Student: A tryptophan stands out in this site, in a loop it shares with two phenylalanines. It belongs to the target, a Vgr related protein from Alphaproteobacteria: MTARLLTRGEIALARSIYHDSIDLSVVEVRRRKWFPFQPRRTVMAPTGHIHFHPACPFWCEDFSRADLMLRGLFLHELCHVWQSQSGIFLPIRRHPFCRYSYSLKPGLRLPQYGLEQQAEIVRHAYLLREGAVVPGAPELEQYESLLAIFR

The starting design is a minibinder of 63 residues: MRVKEFDSLREARRFAERLVRRARRRGKEVEAYYDEDGDLVYRWEDKALMVLEFKNKAYVLWQ

Predicted starting complex, target first:
């Protein structure tokens, strides 16, 4: 099949971060390109669904049962689903120079970071919750305060 | 990638058709089809142009 809904495990994983901020019931994981020139290893979530190139090595039937890297990838892409469901047309807002790296600044809320930075902050928060080392990352508590937007 | 927003799908399609006509005048063989998501795609050489709707607006994307 070229598309599927989220598994029960994936829904539970997504809810552990996003709670009720995403309408998970409508999210599809699609094993097809979004734009004709989507690279093989690039996962895209531009319109509220997650697109994998048919030959992408990161495709999973259930990300909740995948390794830590793939669970992180899934949560990163769901951040783009959240942004899209919030009304952002991501292709018009992403610049070729979008940054993934970030420095947490006191008083900034999650939406004040760049769109890719937001997704990376969520991914890193999850990795830290799972006990992984994220080099140079501040304490998990700082991430949890940023993720409070979803609760 | 270049993106332009329109108030309607009709306007977006009209803009896309202007770009396609320009390509055809330059001798390009343009293919047109609807993809699996139902979005209109035009392709020629290493170029692609996509027309779609999102949240009551329409967009043309191309490179």

How do they meet?

Tutor: The binder's strands cover the target's Trp34, Phe35, Pro36 and Phe37, along with another hydrophobic patch around its Phe89. An acidic binder loop meets the target's Arg30 and Arg32. All structures and binding effects here are computed, with nothing measured.

Student: The first trial swaps binder Glu45 to Asp, Lys55 to Asn and Gln63 to Met. What happens?

Tutor: Together they are predicted to stabilize the complex, and this becomes the template, the best design so far and the base for further swaps. Loop positions 45 and 55 make little or no target contact. At the end of strand 5, Met63 lies against target Phe35 and Phe37 as glutamine does. Its nonpolar side chain may suit those rings better, though its share of the gain is unknown.

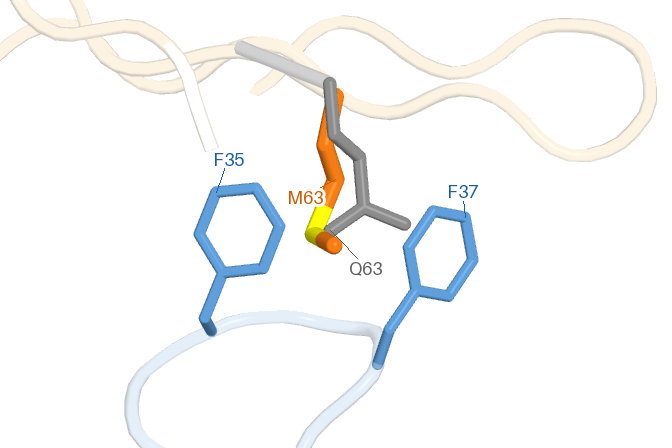
Gln63 to Met beside target Phe35 and Phe37, with the old side chain gray, the new one orange and target residues blue. In every panel, a dashed line is a polar contact in that particular model; some don't hold up in repeat predictions, and the text doesn't count them.

Student: What about Asp37 to Trp, Phe54 to Thr and Tyr59 to Val?

Tutor: These are predicted to destabilize the complex greatly, leaving no reliable placement for the binder. In the template, loop residue Asp37 forms salt bridges with target Arg30 and Arg32, while Phe54 and Tyr59 meet target Phe89. Losing both charge pairing and aromatic packing is a plausible cause.

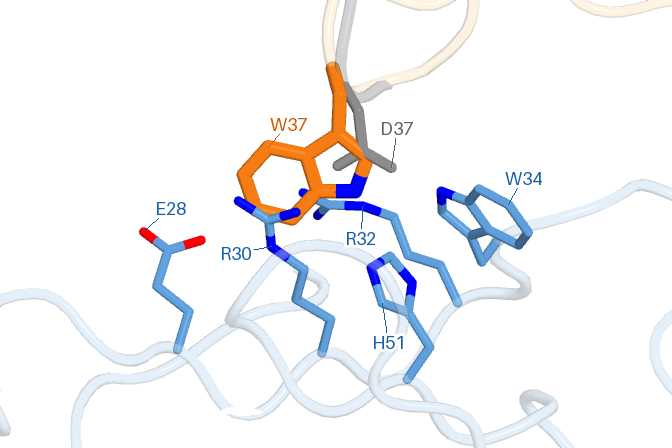
Asp37 to Trp, overlaid on the earlier pose near target Arg30, Arg32 and Trp34.

Student: And Asp46 to Arg, Ala48 to Glu and Tyr59 to Phe?

Tutor: Strong destabilization is predicted, with the binder's position uncertain. Ala48, on strand 4, normally nestles against target Phe35, Pro36 and Phe37, where a larger, charged glutamate probably fits poorly. The charge reversal at 46 or the lost hydroxyl at 59 could also contribute.

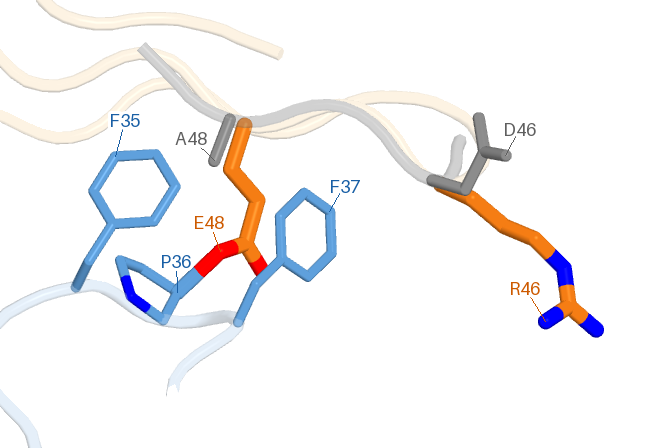
Ala48 to Glu and Asp46 to Arg, with target Phe35, Pro36 and Phe37.

Student: How do Leu52 to Trp and Trp62 to Tyr fare?

Tutor: The pair is predicted to destabilize the complex severely, and no dependable arrangement emerges. The template's Leu52, on strand 4, rests against target Trp34 and Phe89, whereas its Trp62 only grazes target Phe35. Crowding by a bulky ring at 52 seems the likelier explanation.

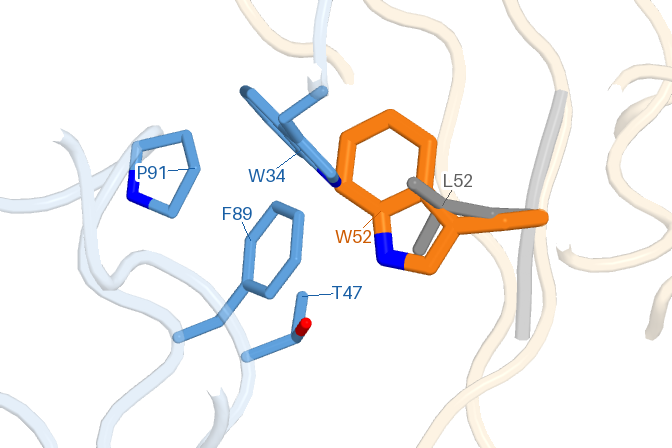
Leu52 to Trp, superimposed on the earlier pose beside target Trp34 and Phe89.

Student: Suppose the swaps are Val3 to Trp, Ala48 to Trp and Met50 to Thr.

Tutor: The prediction is a much less stable complex. On strand 1, Val3 reaches target Phe89, Pro91 and Ile92, but tryptophan keeps only Ile92. Position 48 trades target Phe37 for Trp34, and Thr50 loses methionine's hold on target Trp34 and Phe35. Contacts shift elsewhere too, suggesting that the sheet sits differently.

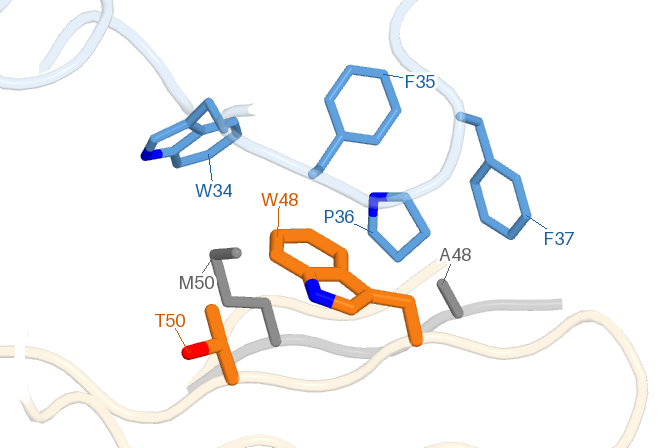
Ala48 to Trp and Met50 to Thr, with target Trp34 through Phe37.

Student: What comes of Asp37 to Pro, Arg43 to His, Asn55 to Ile and Met63 to Gln?

Tutor: They are predicted to destabilize the complex sharply, and the new contacts cannot be trusted. Proline lacks the charge that pairs with the target's arginines, and glutamine returns a polar group to the position facing target Phe35 and Phe37. Either may matter, as may the other swaps.

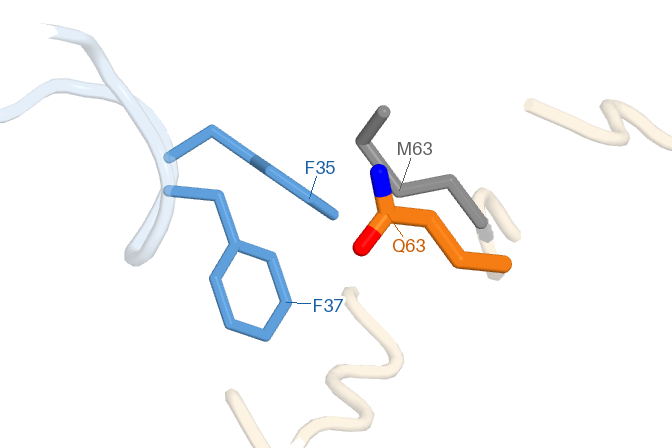
Met63 to Gln beside target Phe35 and Phe37.

Student: And Arg10 to Ala, Met50 to Leu and Leu61 to Phe?

Tutor: This trial is predicted to destabilize the complex greatly, with no clear docking. Arg10, in the binder's helix, has no lasting target contact. Met50 and Leu61 both lean on target Trp34, so branching at 50 or a ring at 61 may spoil the fit despite remaining hydrophobic.

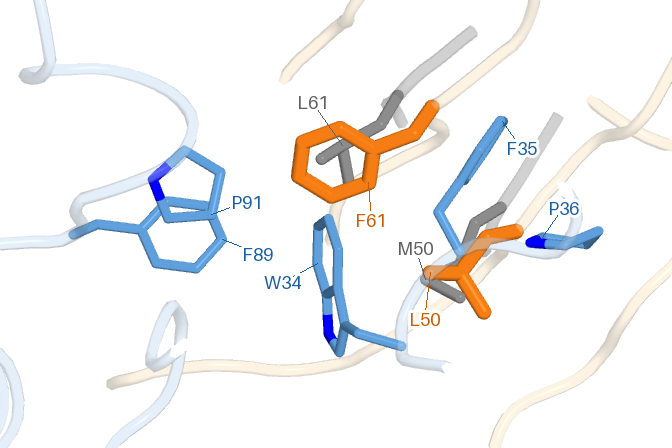
Leu61 to Phe and Met50 to Leu, near target Trp34, Phe35 and Phe89.

Student: What do Lys47 to Gly and Phe54 to His do?

Tutor: They are predicted to destabilize the complex. On strand 4, Phe54 contacts target Thr47, Ser84, Ile88 and Phe89. Histidine keeps Phe89 and hydrogen bonds to Ser84 but loses the others, and binder Val3 parts from target Phe89. The hydrogen bond apparently cannot repay the lost packing, although glycine might also loosen the strand.

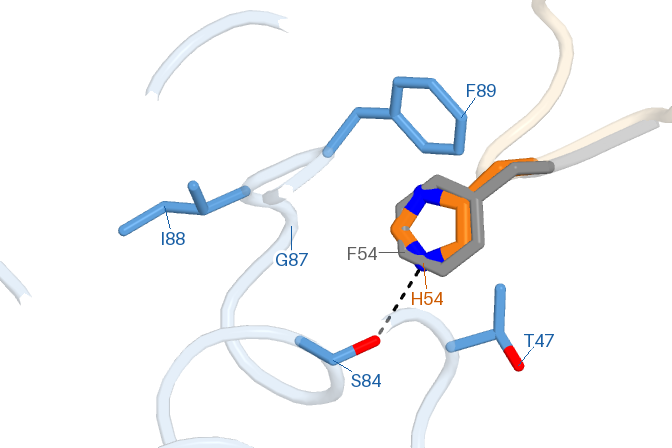
Phe54 to His among target Thr47, Ser84, Ile88 and Phe89.

Student: How about Asp37 to Asn, Asp46 to Tyr, Met50 to Val and Met63 to Tyr?

Tutor: A large destabilization is predicted, and the binding geometry is unresolved. Asparagine resembles aspartate but cannot form its salt bridges, and valine has less reach than methionine toward target Trp34 and Phe35. Both are suspects, though neither is tested alone.

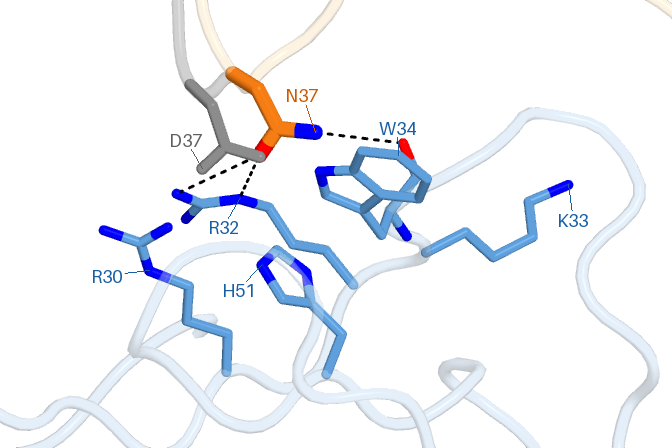
Asp37 to Asn near target Arg30, Arg32 and His51.

Student: What follows from Ala48 to Val, Tyr59 to Trp and Leu61 to Met?

Tutor: These swaps are predicted to destabilize the complex heavily, without a credible bound arrangement. All three template residues lie against the target's aromatic rings. Extra bulk at 48 or 59 may be hard to accommodate there.

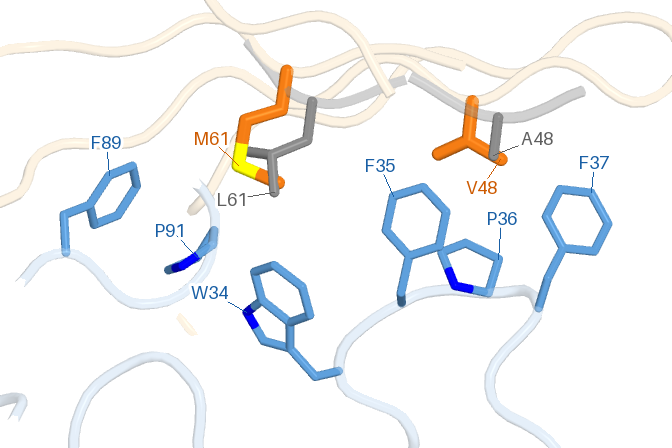
Leu61 to Met and Ala48 to Val, with target Trp34 through Phe37, Phe89 and Pro91.

Student: And Glu36 to Arg, Asp37 to Thr, Phe54 to Ala and Tyr59 to Gln?

Tutor: The complex is predicted to be far less stable, and its geometry is uncertain. The template's Glu36 hydrogen bonds to target Thr2 and lies against target Arg32, which an arginine could repel. The binder also gives up its charge at 37 and the rings facing target Phe89.

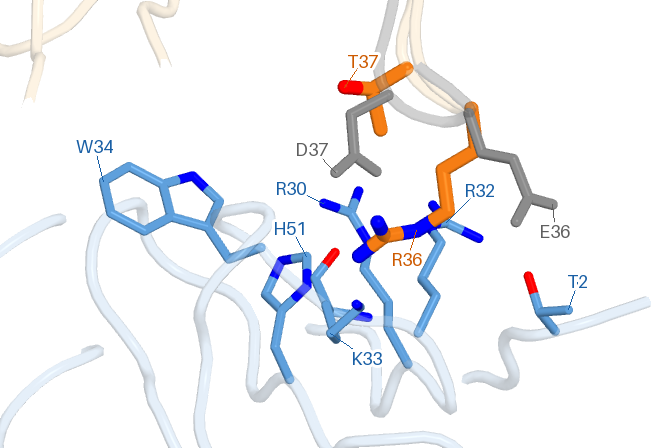
Glu36 to Arg and Asp37 to Thr, placed on the earlier pose near target Thr2, Arg30 and Arg32.

Student: What about Asp35 to Asn with Arg43 to Glu?

Tutor: This pair is predicted to stabilize the complex, and both swaps enter the template. Binder position 35, on strand 2, only brushes target Trp34 either way. On strand 3, Glu43 keeps arginine's contact with target Pro36 but loses Phe37. These contacts do not explain the gain.

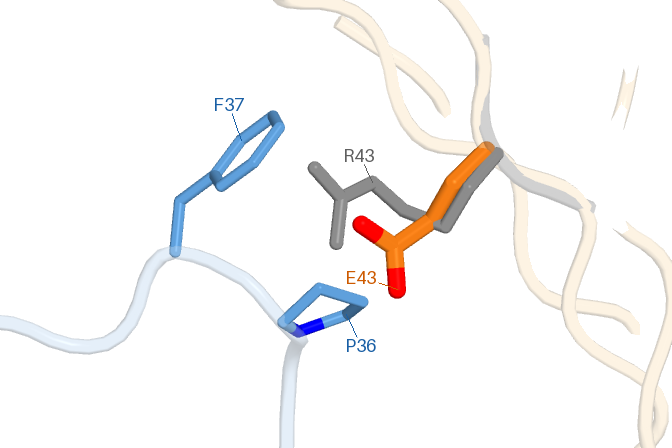
Arg43 to Glu beside target Pro36 and Phe37.

Student: How do Lys47 to Gln and Leu52 to Ala compare with that template?

Tutor: They are predicted to destabilize the complex. Position 47 still skims target Phe37, but Ala52 loses leucine's contacts with target Trp34 and Phe89. The short side chain probably leaves a gap.

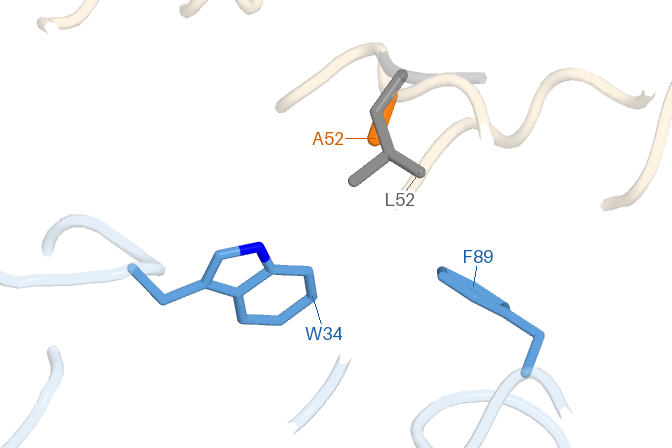
Leu52 to Ala, with target Trp34 and Phe89.

Student: Suppose we take Arg21 to Glu, Lys47 to Arg, Asn56 to Arg and Leu61 to Val.

Tutor: The set is predicted to stabilize the complex and is carried into the template. Positions 21 and 56 make no persistent target contact, and 47 stays marginal. On strand 5, Val61 keeps target Trp34 and Phe89 while exchanging Pro91 for Phe35, and binder Leu52 loses target Trp34. Valine favors strands and may fit well here, but the credit belongs to the group.

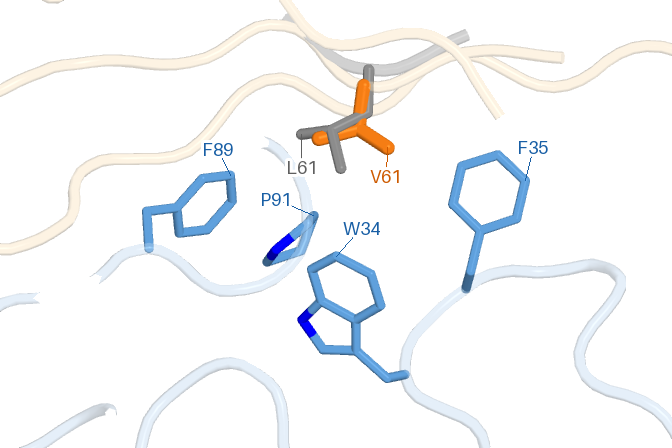
Leu61 to Val among target Trp34, Phe35, Phe89 and Pro91.

Student: What happens with Glu5 to Asp and Asp37 to Gly?

Tutor: They are predicted to destabilize the complex greatly. Position 5 loses only a faint contact with target Ile92, whereas Gly37 forfeits the salt bridges to target Arg30 and Arg32. That lost charge pairing is the more likely cause.

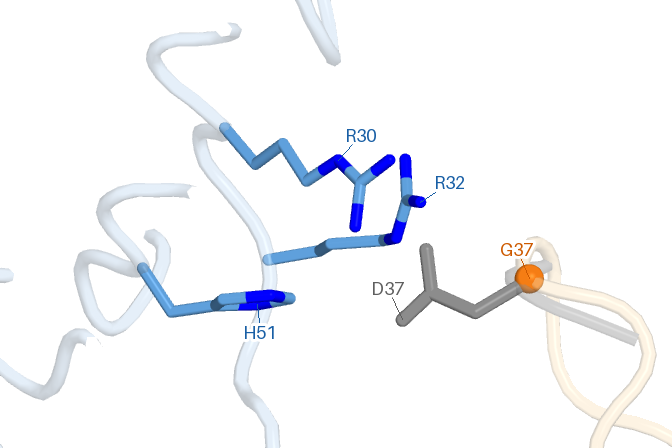
Asp37 to Gly beside target Arg30, Arg32 and His51.

Student: And Val3 to Phe, Leu52 to Val, Phe54 to Gln and Asn55 to Thr?

Tutor: Severe destabilization is predicted, and the binder cannot be placed with confidence. The template's Val3, Leu52 and Phe54 all meet target Phe89, so changing their sizes and adding polarity may break up that cluster.

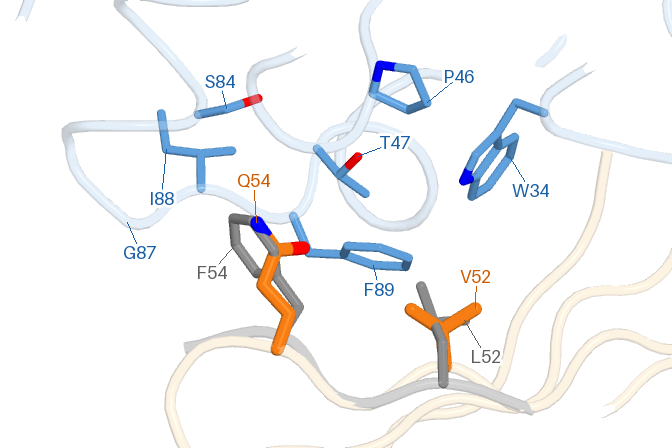
Phe54 to Gln and Leu52 to Val, overlaid on the earlier pose near target Thr47, Ser84, Ile88 and Phe89.

Student: Which design comes out best overall?

Tutor: The one carrying Arg21 to Glu, Asp35 to Asn, Arg43 to Glu, Glu45 to Asp, Lys47 to Arg, Lys55 to Asn, Asn56 to Arg, Leu61 to Val and Gln63 to Met. It is predicted to form a far more stable complex than the start, with a confidently modelled interface: MRVKEFDSLREARRFAERLVERARRRGKEVEAYYNEDGDLVYEWDDRALMVLEFNRKAYVVWM

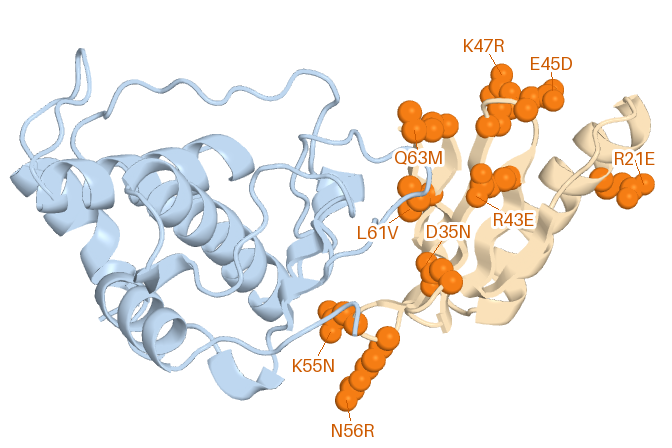
The whole final complex, with the target pale blue, the binder pale orange and side chains that differ from the start as orange spheres.

Student: So what does this target want from a binder?

Tutor: The predictions favor a closely fitted hydrophobic sheet beside an acidic loop. Around target Phe89, they favor aromatic Phe54 and Tyr59 with aliphatic Val3 and Leu52. Along the target's loop from Trp34 to Phe37, they favor small Ala48, compact Val61 and flexible, nonpolar Met50 and Met63. Facing the target's arginines, they favor keeping Glu36 and especially Asp37.

They argue against removing the charge at 37, placing large rings at 3, 48, 52 or 61, and making 50, 52 or 54 smaller or more polar. Since every trial combines swaps, each preference for a single position remains an inference.